# A nanobody against the strands and loops of a Caulobacter DUF736 protein

A glutamine on one strand of the target, a DUF736 domain-containing protein from Caulobacter, drew hydrogen bonds from the backbone of both CDR1 and CDR3 of the starting nanobody. All structures and outcomes here were computed, and none was confirmed by experiment.

Target sequence: MTTIGAFTQDGEAYVGQLSTLSQEASLRLVPAQKSGERQPDYRLLKMLGEGAGYLDCGAGWKVDDDSSGALVNVKIDDPAWAAPIHARLMRGEDHVLPLVWIRRADPPASPPTSG

Starting nanobody: QVQLVESGGGPVEAGGSLRLSCAASGRTLRIFMVAWFRQAPGKEREFLSVLFWLSGTTSIADSVKGRFTMSRDPAKITVYLQMNGLKPEDTAVYYCAAAGFRGYRSYTDPGSYDDWGQGTQVTVSS

Co-folded model of the target and the binder:
């Protein structure tokens, strides 16, 4: 597990940074209009600079069970990537919430539904 | 990198007020937090306040809480330190500093900051 960013709370949104070996981005996790339980609670936006607008680059889902310290499950994606990044926005101290990346295991090559 | 320029220092009488400014330029999208420190002659740098850039949330050192306030101009890449009730022991060079997120756990440590201004002198006479 690796910390790849950090956020602070801004009203009902979270604002922060992503920084990895290949990526640096200013991000906002803003509330989304939710019409169903499986719909995301947040849109993830990459800020393009002052006055330059933003790009949608992912989504977030509130964590119902807070025993792990996780607040939002975050998915980040780019067409250039082989797979999206899955991360968790974690409860933190002094107003700072780390974004923690967890490499997920690949699914089986064939789903077992047909046996 | 980020360039930082402090201004607003100078002489002031005890009990007086000053407002320091720190203007940022360069790679400002890299800024996660900005802090004020001060250094009196013969002393180590002392943390005063941090502002988390995007939200404007601040934390103030206990030693100056109630007298000093940090803020940001939402229209500019500028932070401020409002200093009230100044005392002779507030005499120091005041520095602003900026960092990305990786130093956030140690934001009171000067070593967590990547970019520093040249400082502005505040001198409080009795």
């Amino acid at each position: 597990m690796t910390t790849i960013g950090a956020f602070t709370q801004d009203g009902e949104a979270y604002v922060g940074q992503l920084s990895t070996l290949s990526q640096e981005a200013s991000l906002r996790l803003v509330p989304a209009q939710k019409s169903g339980e499986r719909q995301p609670d947040y849109r993830l936006l990459k800020m393009l600079g002052e006055g330059a607008g933003y790009l949608d680059c992912g989504a977030g889902w509130k964590v119902d069970d807070d025993s792990s310290g996780a607040l939002v499950n975050v998915k980040i994606d780019d067409p250039a990537w082989a797979a999206p990044i899955h991360a968790r926005l974690m409860r933190g101290e002094d107003h700072v919430l780390p974004l923690v990346w967890i490499r997920r295991a690949d699914p089986p090559a064939s789903p077992p539904t047909s046996g | 990198q980020v360039q930082l320029v402090e201004s607003g220092g100078g002489p002031v009488e005890a009990g007086g007020s000053l407002r320091l400014s720190c203007a940022a330029s360069g790679r400002t999208l890299r800024i996660f937090m900005v802090a004020w420190f001060r250094q009196a002659p013969g002393k180590e740098r002392e943390f005063l306040s941090v502002l988390f850039w995007l939200s404007g949330t601040t934390s103030i050192a206990d030693s100056v809480k109630g007298r000093f306030t940090m803020s940001r101009d939402p229209a500019k890449i500028t932070v401020y330190l409002q200093m009230n009730g100044l005392k002779p022991e507030d005499t120091a060079v005041y520095y602003c500093a900026a960092a990305g997120f990786r130093g956030y756990r140690s934001y009171t440590d000067p070593g967590s900051y990547d970019d520093w201004g040249q400082g502005t002198q505040v001198t409080v006479s009795s």

Counting sequentially along each chain, without an antibody numbering scheme, that glutamine was target Gln17. Beside it, the binder's Phe101 covered target Ile4, Gly5, Ala6 and Ser19, while binder Phe32 reached target Ala6, Gln17 and Val96. CDR2 lay over target Thr8, Asp10, Val15 and Gly16, and the binder's Tyr104 and Tyr107 met the target loop carrying Asp94, His95 and Val96. Each candidate carried substitutions in the working design, meaning the best nanobody up to that point.

## CDR3 and its neighbours across the site

The first candidate had serine in place of Ile31, histidine in place of Ser55, and lysine in place of both Tyr104 and Tyr107. Binding was expected to fall far below that of the starting design. No reliable pose emerged, so the new contacts were unknown. The set removed the serine that hydrogen-bonded to target Thr8 and the rings resting on target Val96 and Asp94, and any of these losses could have mattered.

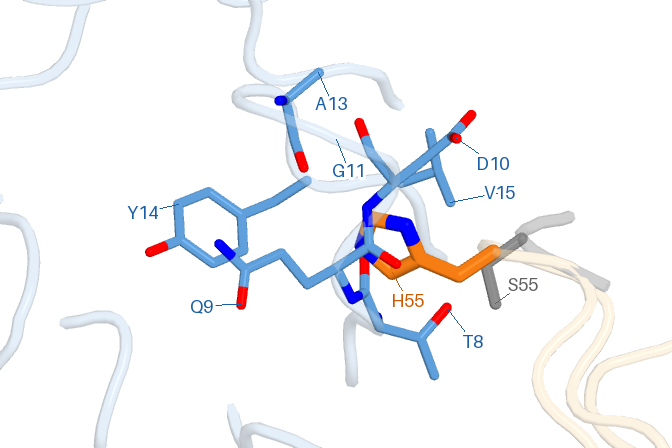
Histidine in place of Ser55, laid onto the earlier pose near target Thr8, Asp10 and Val15, with the old side chain gray, the new one orange and target residues blue. Each close-up shows one of several predicted models, with close polar atoms joined by dashes; the discussion ignores those that don't recur across predictions.

Phenylalanine in place of Ser59, together with tryptophan in place of Phe101, was predicted to favor binding, and both entered the working design. Trp101 still covered target Ile4 through Ala6, but also reached Thr3 and hydrogen-bonded to Ser19, whose backbone lost its bond with binder Arg102. Glycine leaves a strand's backbone exposed, so the surface around target Gly5 plausibly suited a broad, flat indole. Phe59 only grazed target Asp94, although this pairing could not separate the contributions.

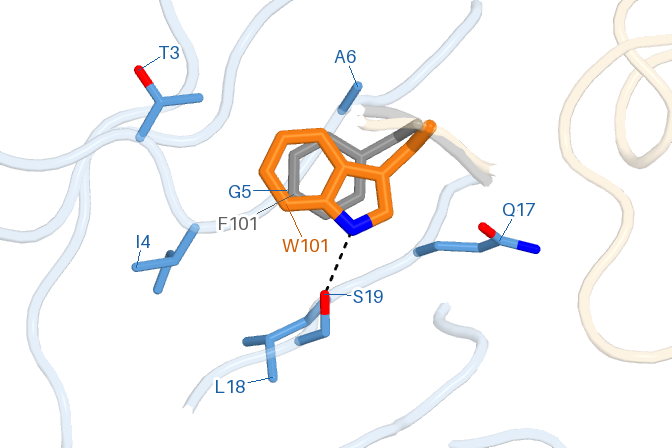
Tryptophan in place of Phe101, beside target Thr3 through Ala6, Gln17 and Ser19.

With tyrosine in place of Phe32, proline in place of Trp101, and arginine in place of both Phe59 and Tyr107, much predicted affinity was lost. The nanobody could not be placed with confidence, and the working design stood. Proline could hardly cover the strand as the indole had, and a new hydroxyl at binder position 32 might have crowded target Ala6 and Val96, but neither explanation was tested alone.

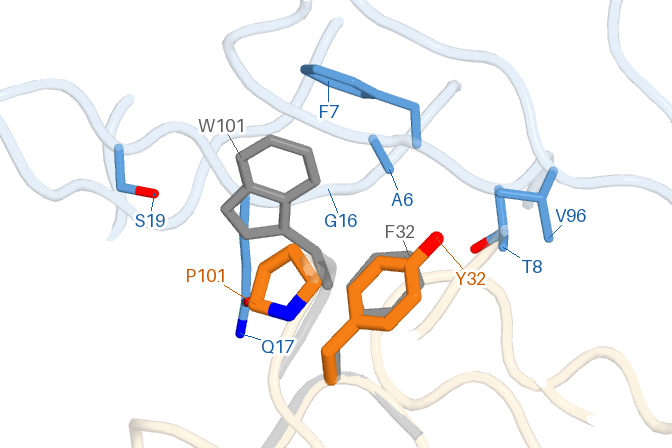
Proline in place of Trp101 and tyrosine in place of Phe32, laid onto the earlier pose near target Ala6, Gln17, Ser19 and Val96.

## The CDR2 tip and the Asp94 loop

Asparagine in place of Ser55 and leucine in place of Arg102 gave a modelled interface about equal to that of the working design, and neither was kept. Asn55 traded the serine's hydrogen bond to target Thr8 for one to the backbone of Gln9, lying along Thr8 through Asp10. Binder Arg102 had only brushed target Ser19, and leucine found no lasting partner, so little seemed to be at stake there.

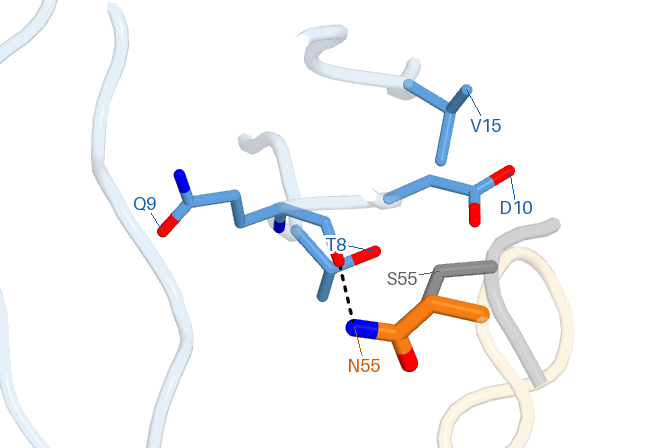
Asparagine in place of Ser55, with target Thr8, Gln9, Asp10 and Val15.

A candidate with glutamine in place of Leu54 and phenylalanine in place of Tyr107 was predicted to roughly match the working design in affinity, and was set aside. Position 54 shifted from target Val15 and Gly16 toward Gly16 and Gln17. Phe107 stayed against target Asp94 and added His95, suggesting that the tyrosine hydroxyl was dispensable. Binder Tyr104 and Ser106 gained hydrogen bonds to target Asp94 while Trp101 lost its bond to target Ser19, perhaps an even exchange.

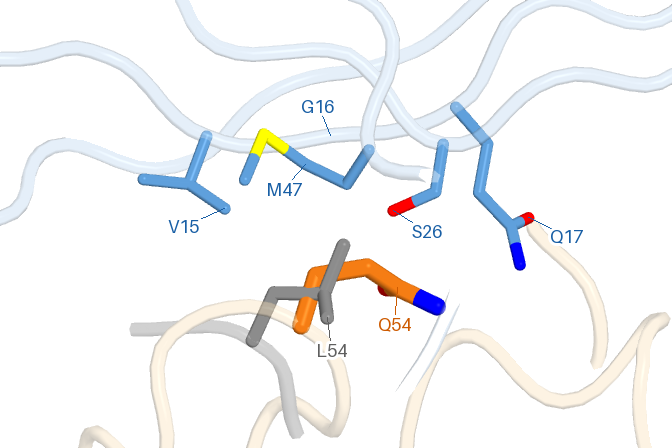
Glutamine in place of Leu54, with target Val15, Gly16 and Gln17.

Once threonine stood in place of Tyr107, binding was expected to increase, and the substitution was carried forward. The tyrosine had simply leaned on target Asp94, whereas Thr107 kept that contact and added a hydrogen bond through its own backbone. A smaller side chain may have let the loops settle closer. Binder Phe32 also gained target Thr8 and binder Phe52 gained target His95, although the bond between Trp101 and target Ser19 disappeared.

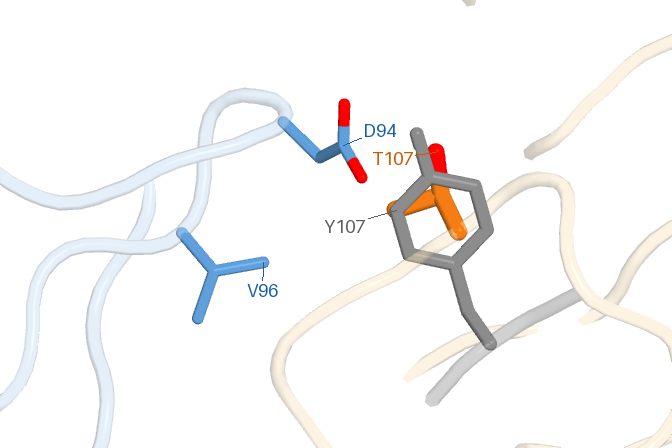
Threonine in place of Tyr107, with target Asp94 and Val96.

Applied alone, tyrosine in place of Ser55 was predicted to disfavor binding strongly. The serine had been sitting against target Asp10, and with tyrosine there was no trustworthy pose to inspect. Since asparagine had been tolerated, the likeliest reading was that this part of CDR2 had room for a modest polar group but not for an aromatic ring. Serine stayed.

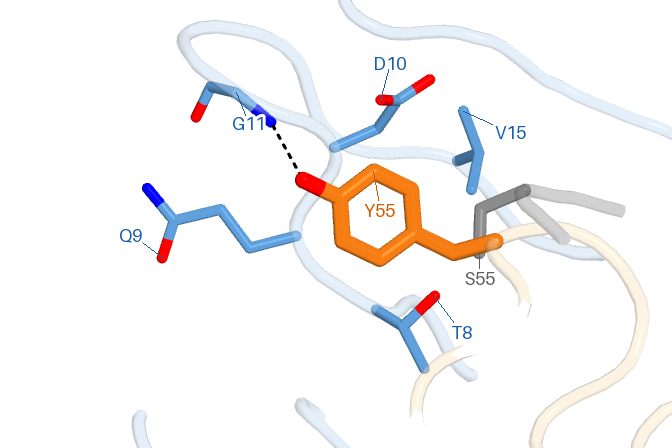
Tyrosine in place of Ser55, with target Thr8 through Gly11 and Val15.

The next candidate combined phenylalanine in place of Ile31, aspartate in place of Leu54, lysine in place of Arg102 and valine in place of Thr107. Predicted affinity was lost as a result, and the set was dropped. Positions 31 and 107 kept their backbone hydrogen bonds to target Gln17 and Asp94, respectively. Asp54 bonded to target Gln17 but gave up the leucine's packing against Val15, Gly16 and Ser26, while Lys102 lacked the bond that arginine had by then formed with target Ser19. Either loss might have explained the decline.

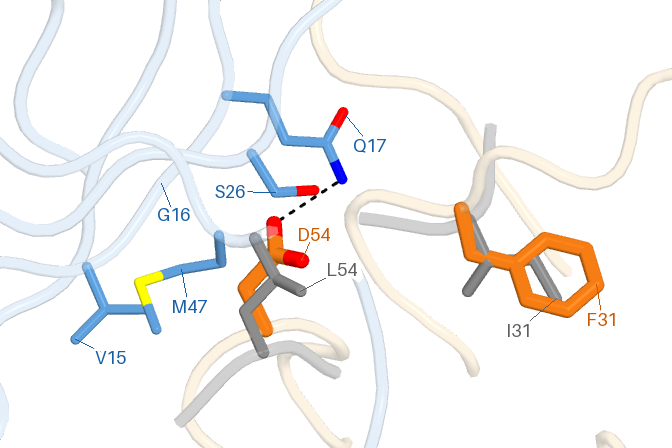
Aspartate in place of Leu54 and phenylalanine in place of Ile31, with target Val15, Gly16, Gln17 and Ser26.

## The surface between Thr8 and His95

With tryptophan in place of Phe59, the computed interface was likely on a par with that of the working design. The phenylalanine now rested on target His95, and tryptophan did the same without finding another partner. The extra ring area apparently had nothing to cover, and Phe59 was retained.

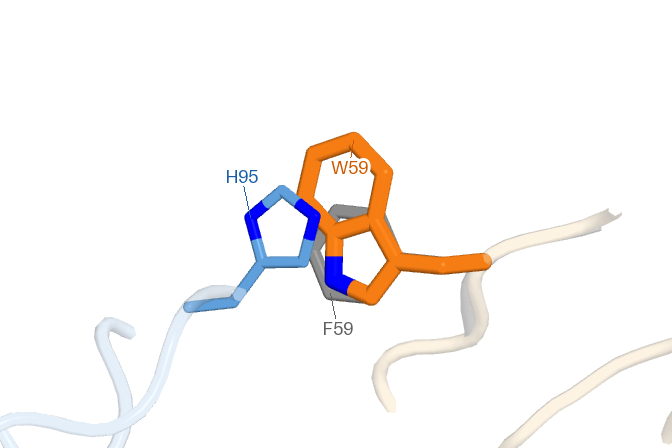
Tryptophan in place of Phe59, next to target His95.

After glutamine was put in place of Phe52, the nanobody showed a predicted gain in affinity and became the working design. The ring had touched target Thr8, His95 and Val96, whereas glutamine kept only Thr8, and binder Phe32 lost its contact with target Gln17. These contacts did not explain the improvement.

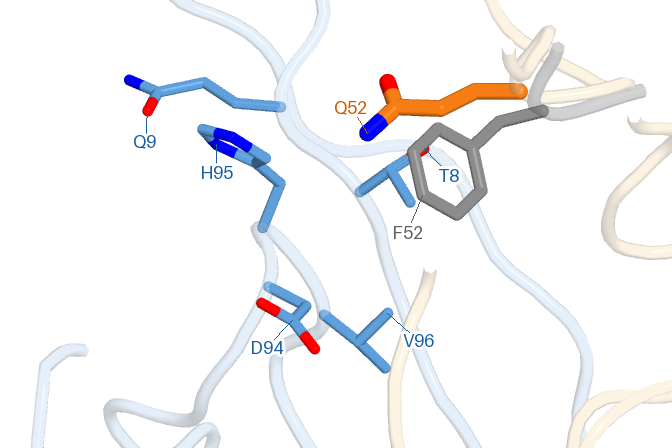
Glutamine in place of Phe52, with target Thr8, His95 and Val96.

With leucine in place of Ile31, aspartate in place of Phe32, phenylalanine in place of Ser55 and valine in place of Thr57, binding was expected to decrease sharply, and none was kept. The nanobody adopted a different pose, in which positions 31 and 32 had no stable hold on the target. Phe55 moved onto target Thr3 through Ala6, the patch that binder Trp101 had occupied, and Val57 settled around target Phe7 and Gly16. A carboxylate would be a poor replacement for a ring against target Ala6 and Val96, and together with the bulk at position 55 it may have driven the rearrangement.

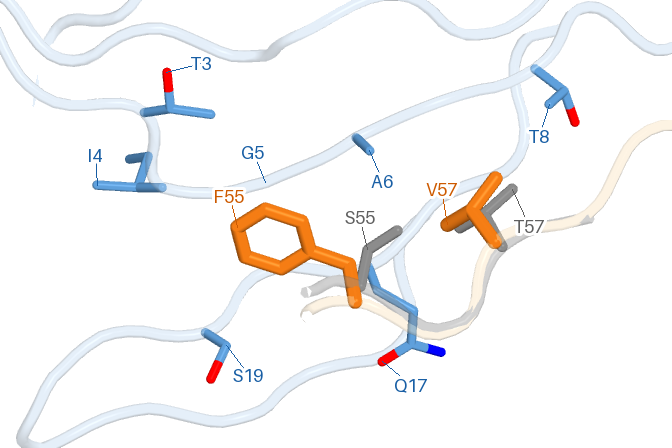
Phenylalanine in place of Ser55 and valine in place of Thr57, with the old binder laid onto the new pose near target Thr3 through Ala6, Thr8 and Gln17.

Another candidate put phenylalanine in place of each of Leu29, Gln52 and Tyr104, and histidine in place of Thr57. Together these were predicted to favor binding, and all were carried forward. Thr57 had scarcely reached target Gln9, but the longer histidine lay against target Asp10 and hydrogen-bonded to it, a natural pairing of imidazole and carboxylate. Phe104 kept target Val96 and added Asp94, while the backbone of Phe29 bonded to target Gln17. Phe52 recovered target His95 and Val96, yet glutamine had done better in the direct comparison, so the ring's return could not be assumed to have helped.

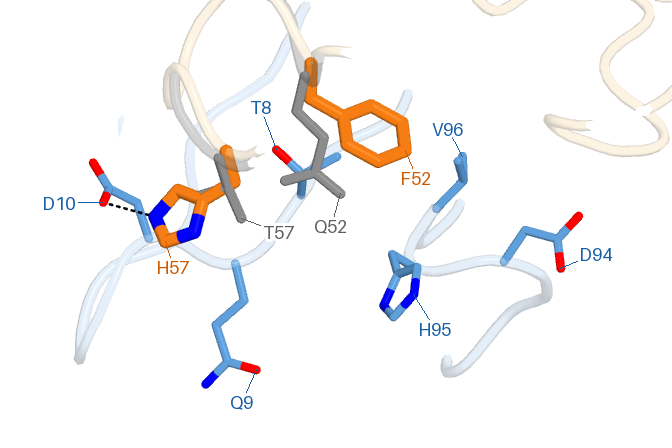
Phenylalanine in place of Gln52 and histidine in place of Thr57, with target Thr8, Asp10, His95 and Val96.

Leucine in place of Phe52, with tyrosine in place of Phe59, cost a great deal of predicted affinity, and the pair was discarded. Leu52 held target Thr8 but let go of His95 and Val96, while Tyr59 stayed on target His95 and added a hydrogen bond to it. The lost packing was not a sufficient explanation, because Gln52 had shed the same contacts and improved. The changed neighbours or the new hydroxyl might have been responsible.

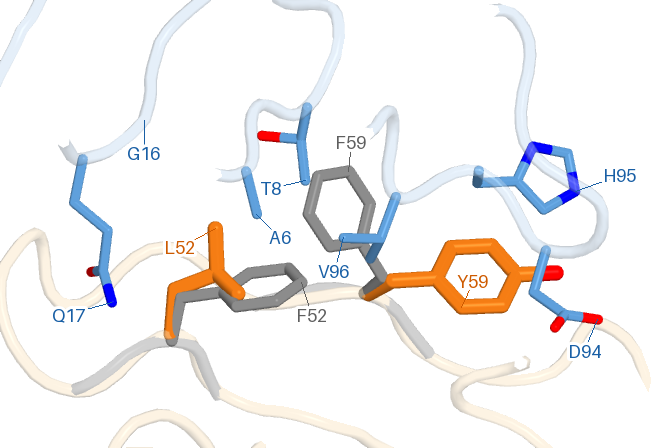
Leucine in place of Phe52 and tyrosine in place of Phe59, with the old binder laid onto the new pose near target Thr8, His95 and Val96.

## Packing around Val15, Val96 and Gly5

Threonine in place of Leu54 gave a modelled interface that was likely worse than that of the working design, so leucine remained. Threonine still touched target Val15 and Gly16, and even added Gln17. With no partner lost, the difference may have lain in the quality of the packing, a short, partly polar side chain covering this patch less well than leucine.

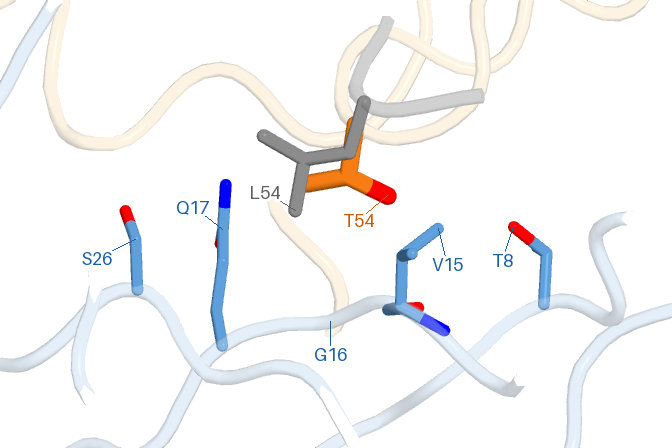
Threonine in place of Leu54, with target Val15, Gly16 and Gln17.

After leucine was put in place of Phe59 and histidine in place of Phe104, the nanobody showed a large predicted loss in affinity, and both phenylalanines were retained. Leu59 still met target His95, but His104 left target Asp94 and Val96 and only skimmed Thr3. Binder His57 also lost its hydrogen bond to target Asp10. The more polar imidazole probably suited the valine surface poorly, though a cost from the leucine could not be excluded.

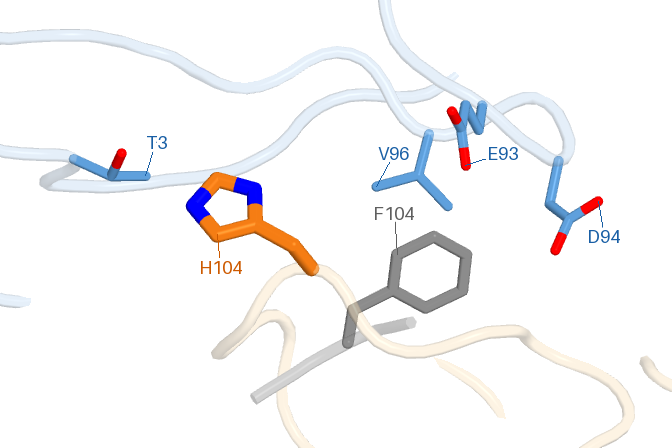
Histidine in place of Phe104, with target Thr3, Glu93, Asp94 and Val96.

With leucine in place of Trp101, binding was expected to drop far below that of the working design, which kept its tryptophan. Leucine still covered target Gly5, Ala6, Gln17 and Ser19 but fell short of Thr3 and Ile4. Further off, binder Phe32 lost target Thr8 and binder Ser55 lost target Asp10. The broad ring thus seemed both to cover the strand and to help seat the other loops.

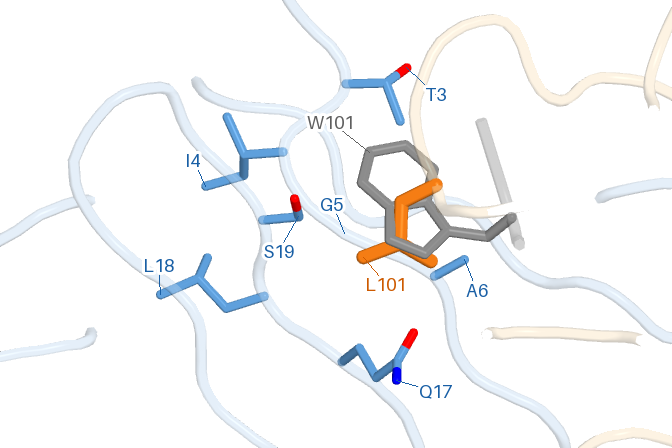
Leucine in place of Trp101, with target Thr3 through Ala6, Gln17 and Ser19.

## The whole interface

The best design carried Phe29, His57, Phe59, Trp101, Phe104 and Thr107, with position 52 back at its original phenylalanine. It was predicted to bind far better than the starting nanobody, and its interface was modelled with moderate confidence.

Final nanobody: QVQLVESGGGPVEAGGSLRLSCAASGRTFRIFMVAWFRQAPGKEREFLSVLFWLSGHTFIADSVKGRFTMSRDPAKITVYLQMNGLKPEDTAVYYCAAAGWRGFRSTTDPGSYDDWGQGTQVTVSS

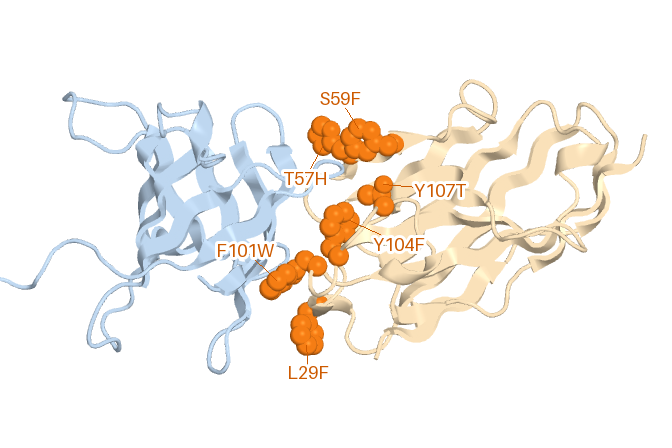
The whole final complex, with the target pale blue, the binder pale orange and the side chains that differ from the start as orange spheres.

The predictions favored a broad aromatic side chain at binder position 101, lying over target Thr3 through Ala6, with CDR1 offering its backbone to target Gln17. Around target His95 and Val96 they favored designs with largely nonpolar rings at binder positions 32, 59 and 104, although that evidence came mostly from combined substitutions. Position 52 could take phenylalanine or glutamine. Near the target's acidic residues, the best design used a compact threonine at 107 against Asp94 and a hydrogen-bonding histidine at 57 against Asp10. At the CDR2 tip, the preference was for leucine at 54 and a small polar residue at 55.

The clearest things to avoid, each predicted to weaken binding on its own, were leucine at 101, tyrosine at 55 and threonine at 54. Other rings at 55, histidine at 104, and charged side chains at 32, 59, 104 or 107 appeared only in combinations that fared poorly, so the predictions argued against them less directly.